# Reading an antibody interface with a putative quinol monooxygenase

The starting design is an antibody Fv that sits against a strand and neighbouring helices of a putative quinol monooxygenase from Pseudooceanicola.

Target: MSGKAIVVKFSCTAEQIEEFVKTAIGHAAKVRTEEGCLRCDVLRPDDDPNSVYLYELFKSPEALKEHAAMPYMKDFGAAIQKMVESRHRVDVTLQN

Starting design: VH: QVQLVQSGAEVKKPGSSVKVSCKASGYTLTGEHTNWVRQAPGQGLEWMGRVNPYNDYADYAEKFKKRVTITADKSTSTAYMELSSLRSEDTAVYYCARGSQTHNAFEYWGQGTLVTVSS VL: EIVLTQSPDFQSVTPKEKVTITCSANSALFFVYWYQQKPDQSPKLWVHGRKKAASGVPSRFSGSGSGTDFTLTINSLEAEDAATYYCHHEVGDFHTFGGGTKVEIK

Computed backbone of the complex, before any changes:
Amino acid sequence: MSGKAIVVKFSCTAEQIEEFVKTAIGHAAKVRTEEGCLRCDVLRPDDDPNSVYLYELFKSPEALKEHAAMPYMKDFGAAIQKMVESRHRVDVTLQN
Amino acid sequence: QVQLVQSGAEVKKPGSSVKVSCKASGYTLTGEHTNWVRQAPGQGLEWMGRVNPYNDYADYAEKFKKRVTITADKSTSTAYMELSSLRSEDTAVYYCARGSQTHNAFEYWGQGTLVTVSS
Amino acid sequence: EIVLTQSPDFQSVTPKEKVTITCSANSALFFVYWYQQKPDQSPKLWVHGRKKAASGVPSRFSGSGSGTDFTLTINSLEAEDAATYYCHHEVGDFHTFGGGTKVEIK
């Protein structure tokens, strides 16, 4: 089975987007220290300045579940809670 | 114009199994899970599990995982929920539900399938 | 495991009065989703995201809250608003619902 990945879109206000990006970058650095994490990328779509995508790739579905249980996941949630207007997660399988 | 159409009501004996279908139409999204939620008479909503219809990976609520199997057939855009070893407390309406193109809340719901378990 | 506790279980409210429904979580969440369900019908998505009303939802409905405490408010109850309301959250790959709040017209 290929690695388990998620793509998460966050939509923010114009006022909050830059602080959100900064916070997400710090969070991604923590995620990349997980043994089961292969990638955690913070992406800004060229045509929507107030959205951010997180691309997160893990070795297995079990690694993704372990990631979801990490204590800093609560810290990230709390830090961004008032910045986020909406969120959409898509589960994906790496094809190469 | 997404629609989820479920199979018809069923009456079952204790100890048997039931398989409910959920056919999606008007749907162009990829990667969206089909969720199954049940509601016993006069009771609240209870999530049972879900399946990714494109790769058949399923997640199950702990309460149901020994008795439920959730599958999908992408060629017919149909998901299935099979509950085995039925008991009278499994009498409920069973719903399928899916998120939308822009959020994961359950925007689309099937009409519900009443399963009655009685001796 | 996340548990969503709704309060009250039941309200009987005079028309045009304010209705407040709460949903409390045992851990901090981004937001909860809200559904309206009338007898013998499927649930309908009512509020998603921080406070986004679903298509067709009257402006008298609003979602709010942060941390562990979330509220659905009807600022002036109409007869068609009599229904049961559920909160919902996704935790990892799993979903959970609150126990529901039934709202009736007094």

Structures and binding effects here are a model's predictions, not measurements. Numbering is sequential along each chain. Binder residues are labelled heavy-chain or light-chain; unlabelled residues are the target's.

Heavy-chain CDR-H3 hydrogen-bonds to His88 and Arg89. Light-chain Phe30 rests against Gly77, Ile80 and Arg87, while light-chain Arg50 bonds to the backbone of Gln81, Val84 and Glu85. Heavy-chain Asp59 and light-chain Asp93 pair with Lys65, the latter also with Arg89.

Each variant is compared with the parent sequence, meaning the best design so far, which changes only where stated.

## 1. Heavy-chain E32T + light-chain F31Y

Q: What do these two CDR1 substitutions do?

A: They are predicted to be harmless, but no better. Light-chain Phe31 only grazes Val84 and Arg87, whereas tyrosine packs against Ser86 and bonds to the Arg87 backbone. Heavy-chain position 32 loses its faint touch on His88.

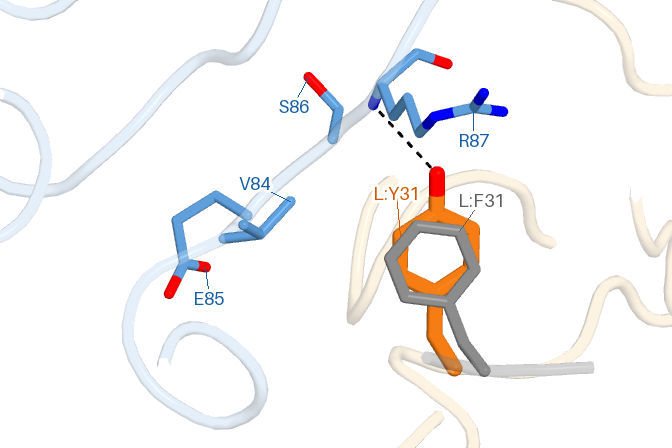
Light-chain F31Y beside Val84 to Arg87, with the old side chain gray, the new one orange and target residues blue. In every panel, a dashed line is a polar contact in that particular model; a bond that most other predictions lack is treated as absent in the text.

## 2. Heavy-chain N104D

Q: How does a charge in CDR-H3 fare?

A: Predicted binding is about unchanged. Aspartate keeps asparagine's His88 packing and Arg89 backbone bond, adding an Arg87 salt bridge and a His88 hydrogen bond. The cost of stripping water from the charge may offset these gains.

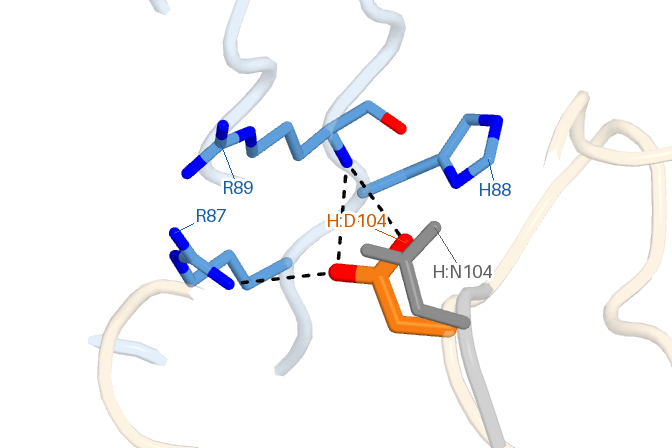
Heavy-chain N104D with Arg87, His88 and Arg89.

## 3. Heavy-chain S100L + light-chain D93L

Q: What follows from a leucine in each CDR3?

A: The variant is predicted to bind far worse, and cannot be placed reliably. Leucine cannot make light-chain Asp93's salt bridges to Lys65 and Arg89, and may crowd heavy-chain position 100 beside His88. Either could be responsible.

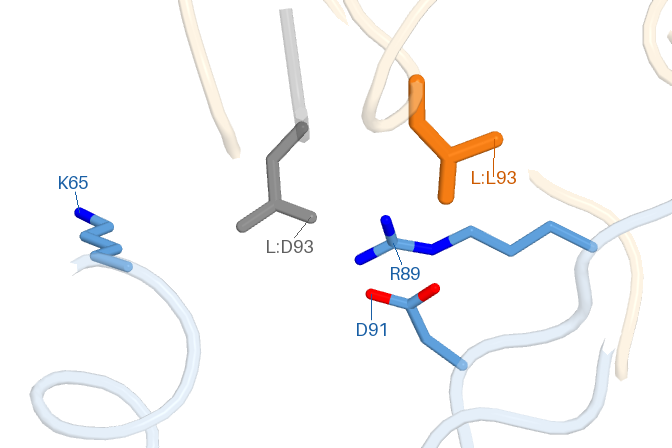
Light-chain D93L with Lys65, Arg89 and Asp91.

## 4. Heavy-chain T30Y + light-chain D93Y

Q: What about two tyrosines?

A: They are expected to reduce affinity, and the pose becomes uncertain. Heavy-chain Thr30 only brushes Val90, so losing light-chain Asp93's charge is a plausible, unproven cause.

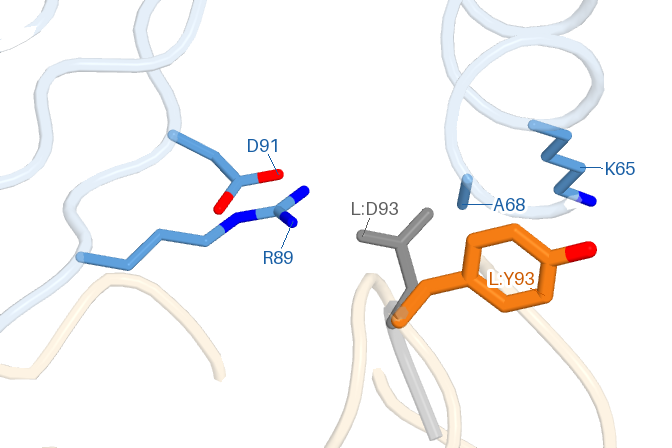
Light-chain D93Y with Lys65, Ala68, Arg89 and Asp91.

## 5. Heavy-chain R50P + D59F

Q: How does CDR-H2 respond to losing two charges?

A: This is a much poorer predicted binder, with no dependable pose. It removes a like charge near Arg89, but also heavy-chain Asp59's salt bridge to Lys65, and proline may distort the binder's backbone.

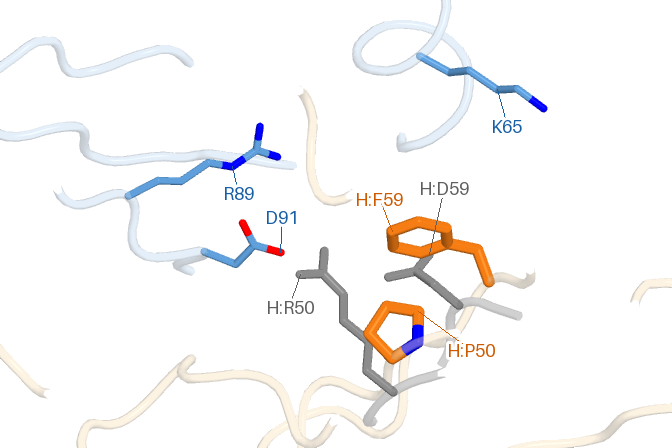
Heavy-chain R50P + D59F with Lys65, Arg89 and Asp91.

## 6. Light-chain L29V

Q: Does a shorter CDR-L1 side chain matter?

A: It is predicted to improve binding, and enters the parent sequence. Leucine's backbone bonds to Gln81, while valine scarcely reaches it, so the contacts do not explain the gain.

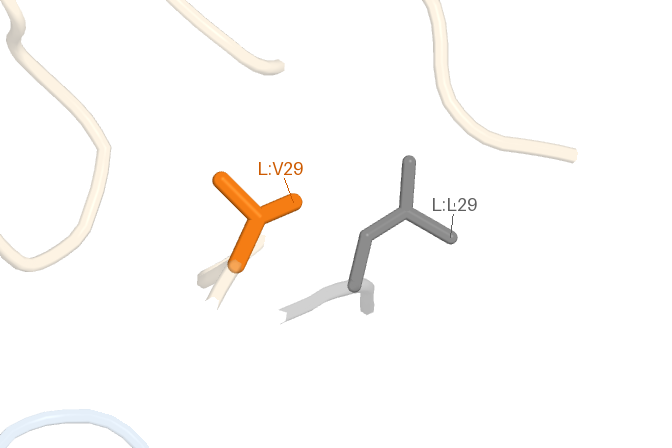
Light-chain L29V, with no target residue near enough to draw.

## 7. Light-chain G49A + R50N

Q: What comes of altering these CDR-L2 neighbours?

A: The pair is predicted to be harmful. Asparagine retains contact with Glu85 but lacks the salt bridge arginine now makes there, and its bonds to Gln81 and Val84. Alanine loses glycine's glancing contacts with Glu85 and Ser86. The pose shifts, moving light-chain Phe30 from Ile80 toward Met73.

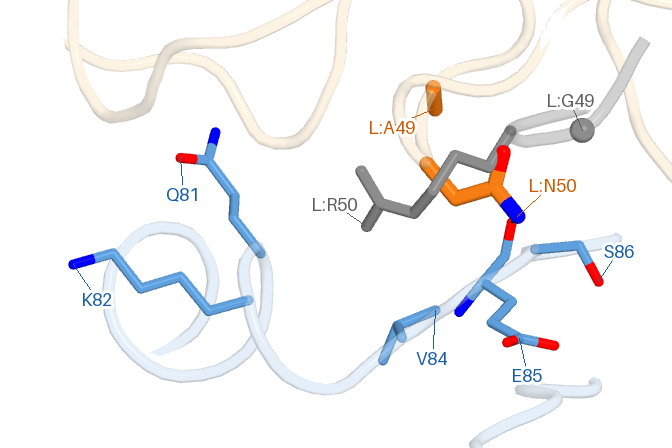
Light-chain G49A + R50N with Gln81, Val84, Glu85 and Ser86.

## 8. Heavy-chain Y57D + light-chain V91F

Q: What if one aromatic ring goes and another arrives?

A: The variant is expected to enhance affinity and becomes the parent sequence. Light-chain Phe91 lies against Arg87, where valine made no lasting contact; aromatic rings often suit arginine's flat head. Heavy-chain position 57 trades Pro61 packing for a slight touch on Lys4, and light-chain Asp93 loses its Arg89 bridge. Neither substitution can be credited alone.

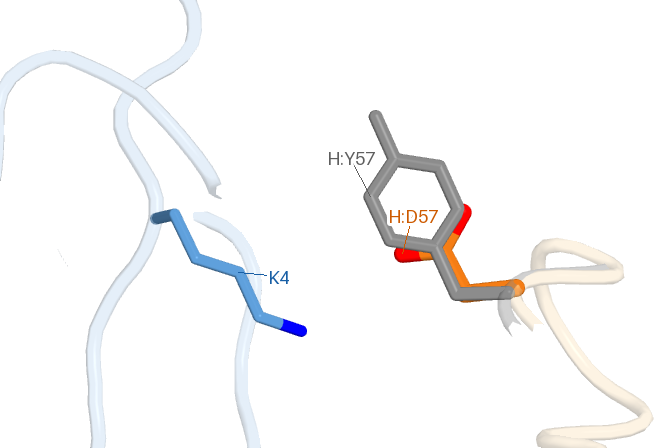
Heavy-chain Y57D near Lys4, with the old binder laid onto the new pose.

## 9. Heavy-chain N104F + light-chain F31H

Q: How do new rings along the target strand fare?

A: Predicted binding is far worse, with no trustworthy pose. Phenylalanine lacks the polar side chain of heavy-chain Asn104, which bonds to the Arg89 backbone. Histidine may also weaken light-chain Phe31's packing against Ser86 and Arg87.

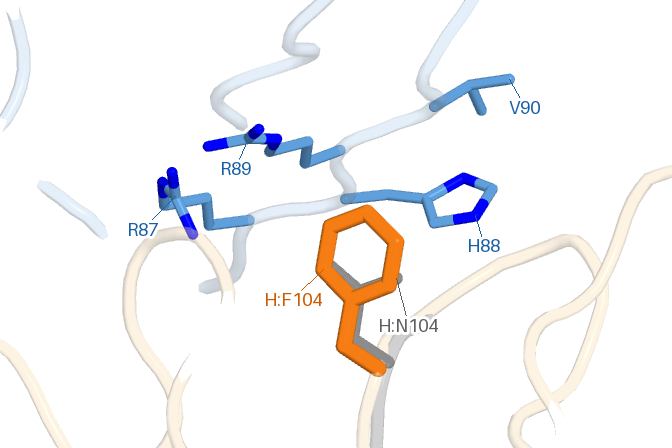
Heavy-chain N104F with Arg87 to Val90, the variant laid onto the earlier design's pose.

## 10. Heavy-chain Q101D + light-chain R50N

Q: What does this more negative variant do?

A: It is predicted to bind worse. Heavy-chain position 101 keeps its backbone bond to His88, but light-chain Asn50 merely skims Gln81. Losing arginine's hold on Gln81, Val84 and Glu85 is the likelier cause.

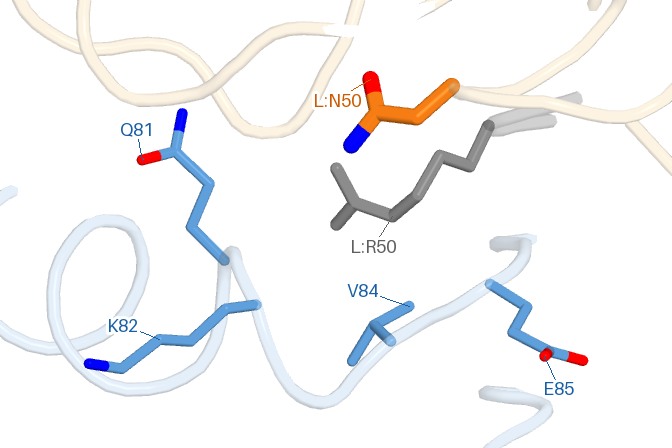
Light-chain R50N with Gln81, Lys82, Val84 and Glu85.

## 11. Light-chain F30L + F31L

Q: How do leucines compare with CDR-L1's phenylalanines?

A: Together they are predicted to impair binding. Light-chain position 30 keeps Ile80 and Arg87, exchanging Gly77 and Gln81 for Val84. Light-chain position 31 keeps Ser86 but loses Arg87, and light-chain Arg50 loses its Glu85 salt bridge. Either leucine could contribute.

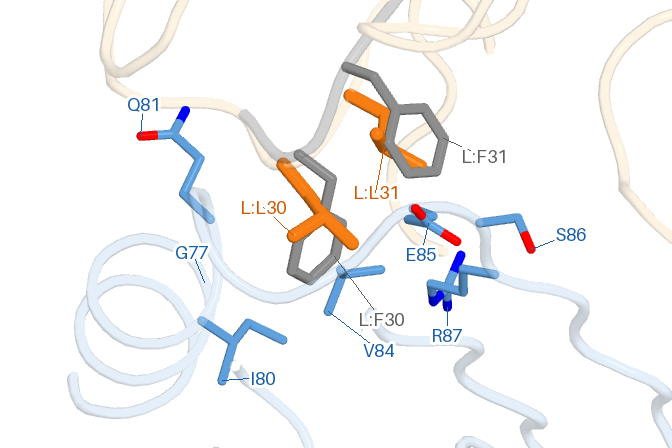
Light-chain F30L + F31L with Gly77, Ile80, Gln81 and Val84 to Arg87.

## 12. Light-chain V29T + D93E

Q: What do two modest substitutions bring?

A: They make a poorer predicted binder. Threonine regains the backbone bond to Gln81, and glutamate just reaches Lys65, which aspartate no longer holds. However, light-chain Phe91 leaves Arg87 and light-chain Arg50 releases Val84, perhaps outweighing those gains.

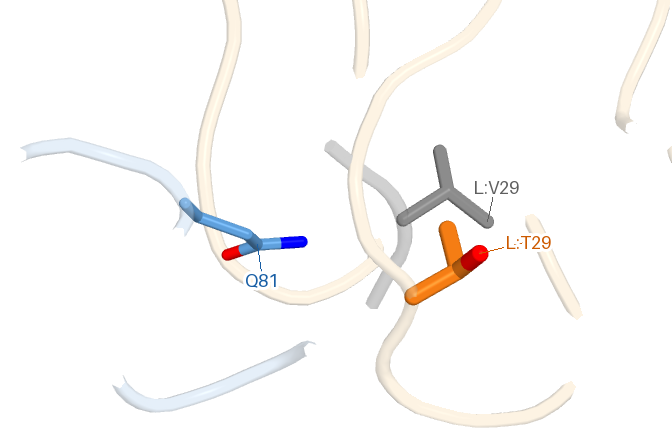
Light-chain V29T beside Gln81.

## 13. Light-chain S27Q + R50N

Q: What is the effect of two new amides?

A: They are expected to reduce affinity sharply. Glutamine bonds to Lys74, where serine had no steady partner. Asparagine again forfeits arginine's network around Glu85, while light-chain Phe31 and Phe91 lose packing on Ser86 and Arg87 respectively. The new bond apparently cannot compensate.

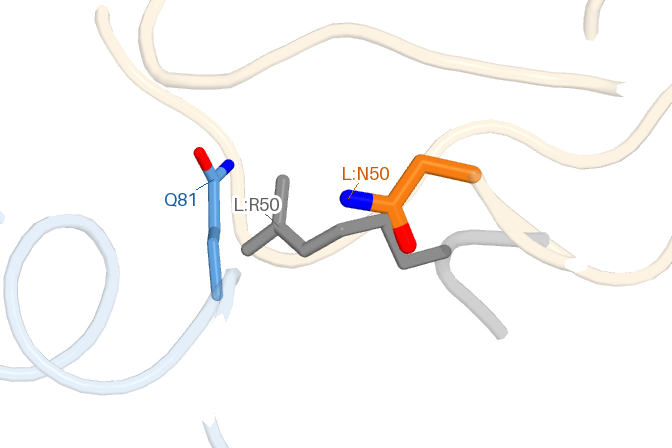
Light-chain R50N near Gln81, with the old binder laid onto the new pose.

## 14. Heavy-chain N104D + light-chain D93L

Q: How do these earlier substitutions combine?

A: They are predicted to be harmful. Heavy-chain Asp104 again adds bonds to Arg87 and His88, and light-chain Leu93 packs against Lys65. Since N104D was neutral in an earlier background, suspicion falls on losing light-chain Asp93's charge near a basic surface, even though it has no steady contact.

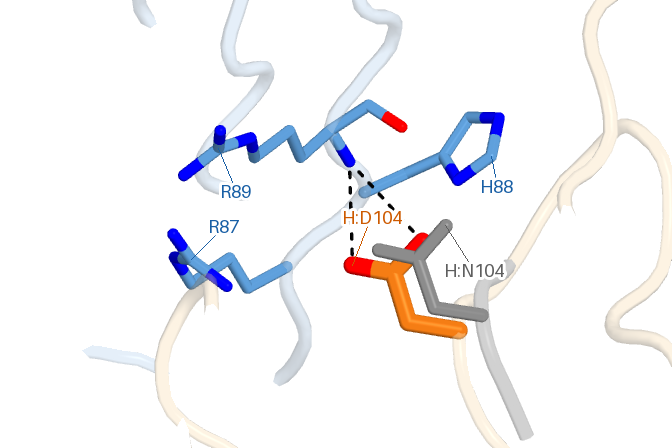
Heavy-chain N104D with Arg87, His88 and Arg89.

## 15. Light-chain F30L + G92D

Q: What happens when F30L accompanies a CDR-L3 aspartate?

A: The variant is predicted to bind better and becomes the parent sequence. Where glycine hardly meets Arg89, aspartate forms salt bridges with both Arg87 and Arg89. Leucine loses Gly77 but keeps Ile80, Gln81 and Arg87, and heavy-chain Gln101 releases His88. The charge pairing probably helps, though it is not tested alone.

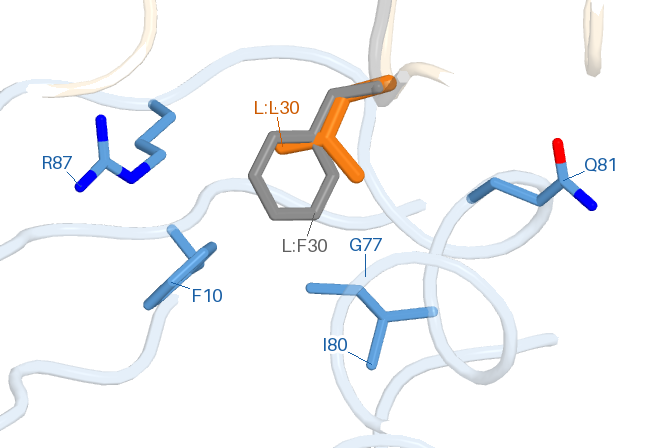
Light-chain F30L with Phe10, Gly77, Ile80, Gln81 and Arg87.

## 16. Heavy-chain H103N + N104D

Q: How does CDR-H3 take adjacent substitutions?

A: They are predicted to impair binding severely. Aspartate adds its usual bonds to Arg87 and His88, while heavy-chain position 103 touches the target only faintly before and after. Light-chain Arg50 loses its Val84 bond, but the contacts hardly explain so large a drop.

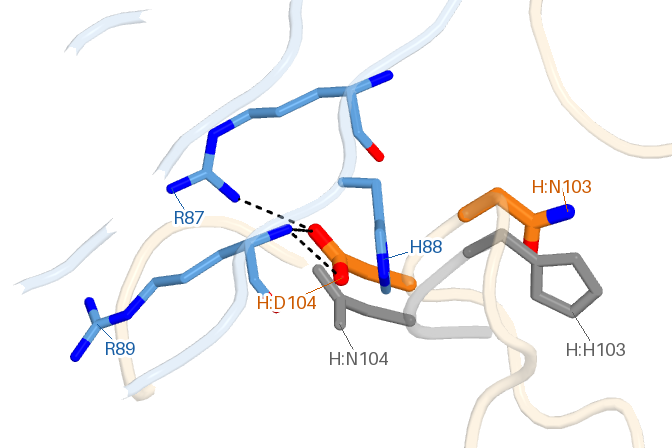
Heavy-chain H103N + N104D with Arg87, His88 and Arg89.

## 17. Heavy-chain H103N + light-chain F94H

Q: What if H103N has a different partner?

A: This too is a far poorer predicted binder. Light-chain position 94 has no lasting target contact either way. His88 gains hydrogen bonds, but light-chain Arg50 loses its backbone bond and packing with Glu85. Heavy-chain His103 may support the loop's shape, although H103N is never isolated.

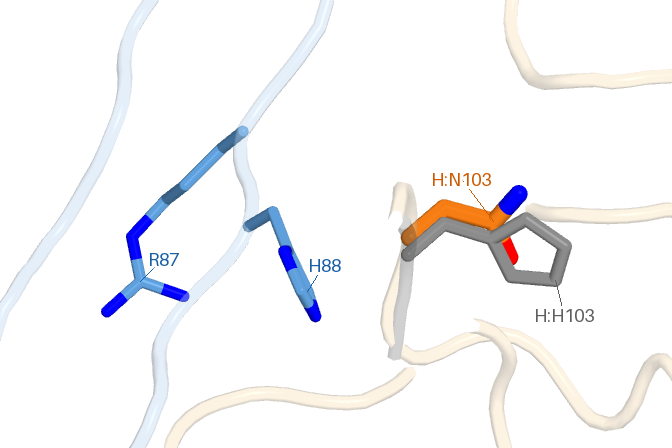
Heavy-chain H103N beside Arg87 and His88.

## 18. Heavy-chain Q101N + light-chain R50D

Q: What does a shorter amide plus a charge reversal do?

A: The variant is predicted to bind much worse. Heavy-chain Asn101 restores a backbone bond to His88. Light-chain Asp50 keeps backbone pairing with Glu85, but loses the salt bridge and the Gln81 and Val84 bonds, and probably repels Glu85.

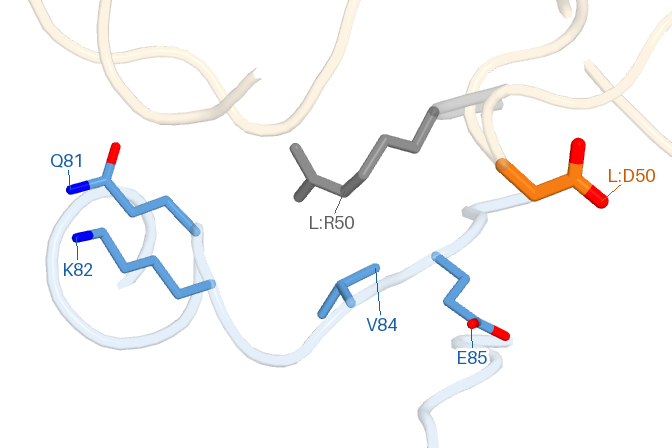
Light-chain R50D with Gln81, Lys82, Val84 and Glu85.

## What the target wants

The best design carries heavy-chain Y57D and light-chain L29V + F30L + V91F + G92D. It is predicted to bind far better than the start, with a moderately confident interface.

Final design: VH: QVQLVQSGAEVKKPGSSVKVSCKASGYTLTGEHTNWVRQAPGQGLEWMGRVNPYNDDADYAEKFKKRVTITADKSTSTAYMELSSLRSEDTAVYYCARGSQTHNAFEYWGQGTLVTVSS VL: EIVLTQSPDFQSVTPKEKVTITCSANSAVLFVYWYQQKPDQSPKLWVHGRKKAASGVPSRFSGSGSGTDFTLTINSLEAEDAATYYCHHEFDDFHTFGGGTKVEIK

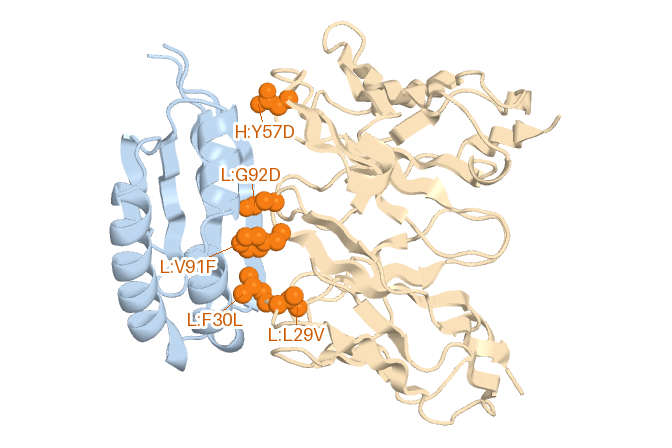
The final complex, target pale blue and binder pale orange, with side chains that differ from the start as orange spheres.

The predictions favor acidic side chains facing the target's basic residues: light-chain Asp92 at Arg87 and Arg89, heavy-chain Asp59 at Lys65, and heavy-chain Asp57, which now bridges to Lys4. They favor hydrophobic packing from light-chain Leu30 at Ile80, and aromatic rings at light-chain positions 31 and 91 beside Arg87. Light-chain position 29 does best as valine.

Light-chain position 50 appears to need arginine's length and charge to span Gln81, Val84 and Glu85. Heavy-chain position 104 suits a small polar side chain that bonds to the Arg89 backbone.

The predictions disfavor replacing light-chain Arg50, light-chain Asp93 or heavy-chain His103, or putting bulk at heavy-chain position 104, though all this evidence comes from paired substitutions. Avoid chasing extra hydrogen bonds at the expense of existing packing and charge pairs.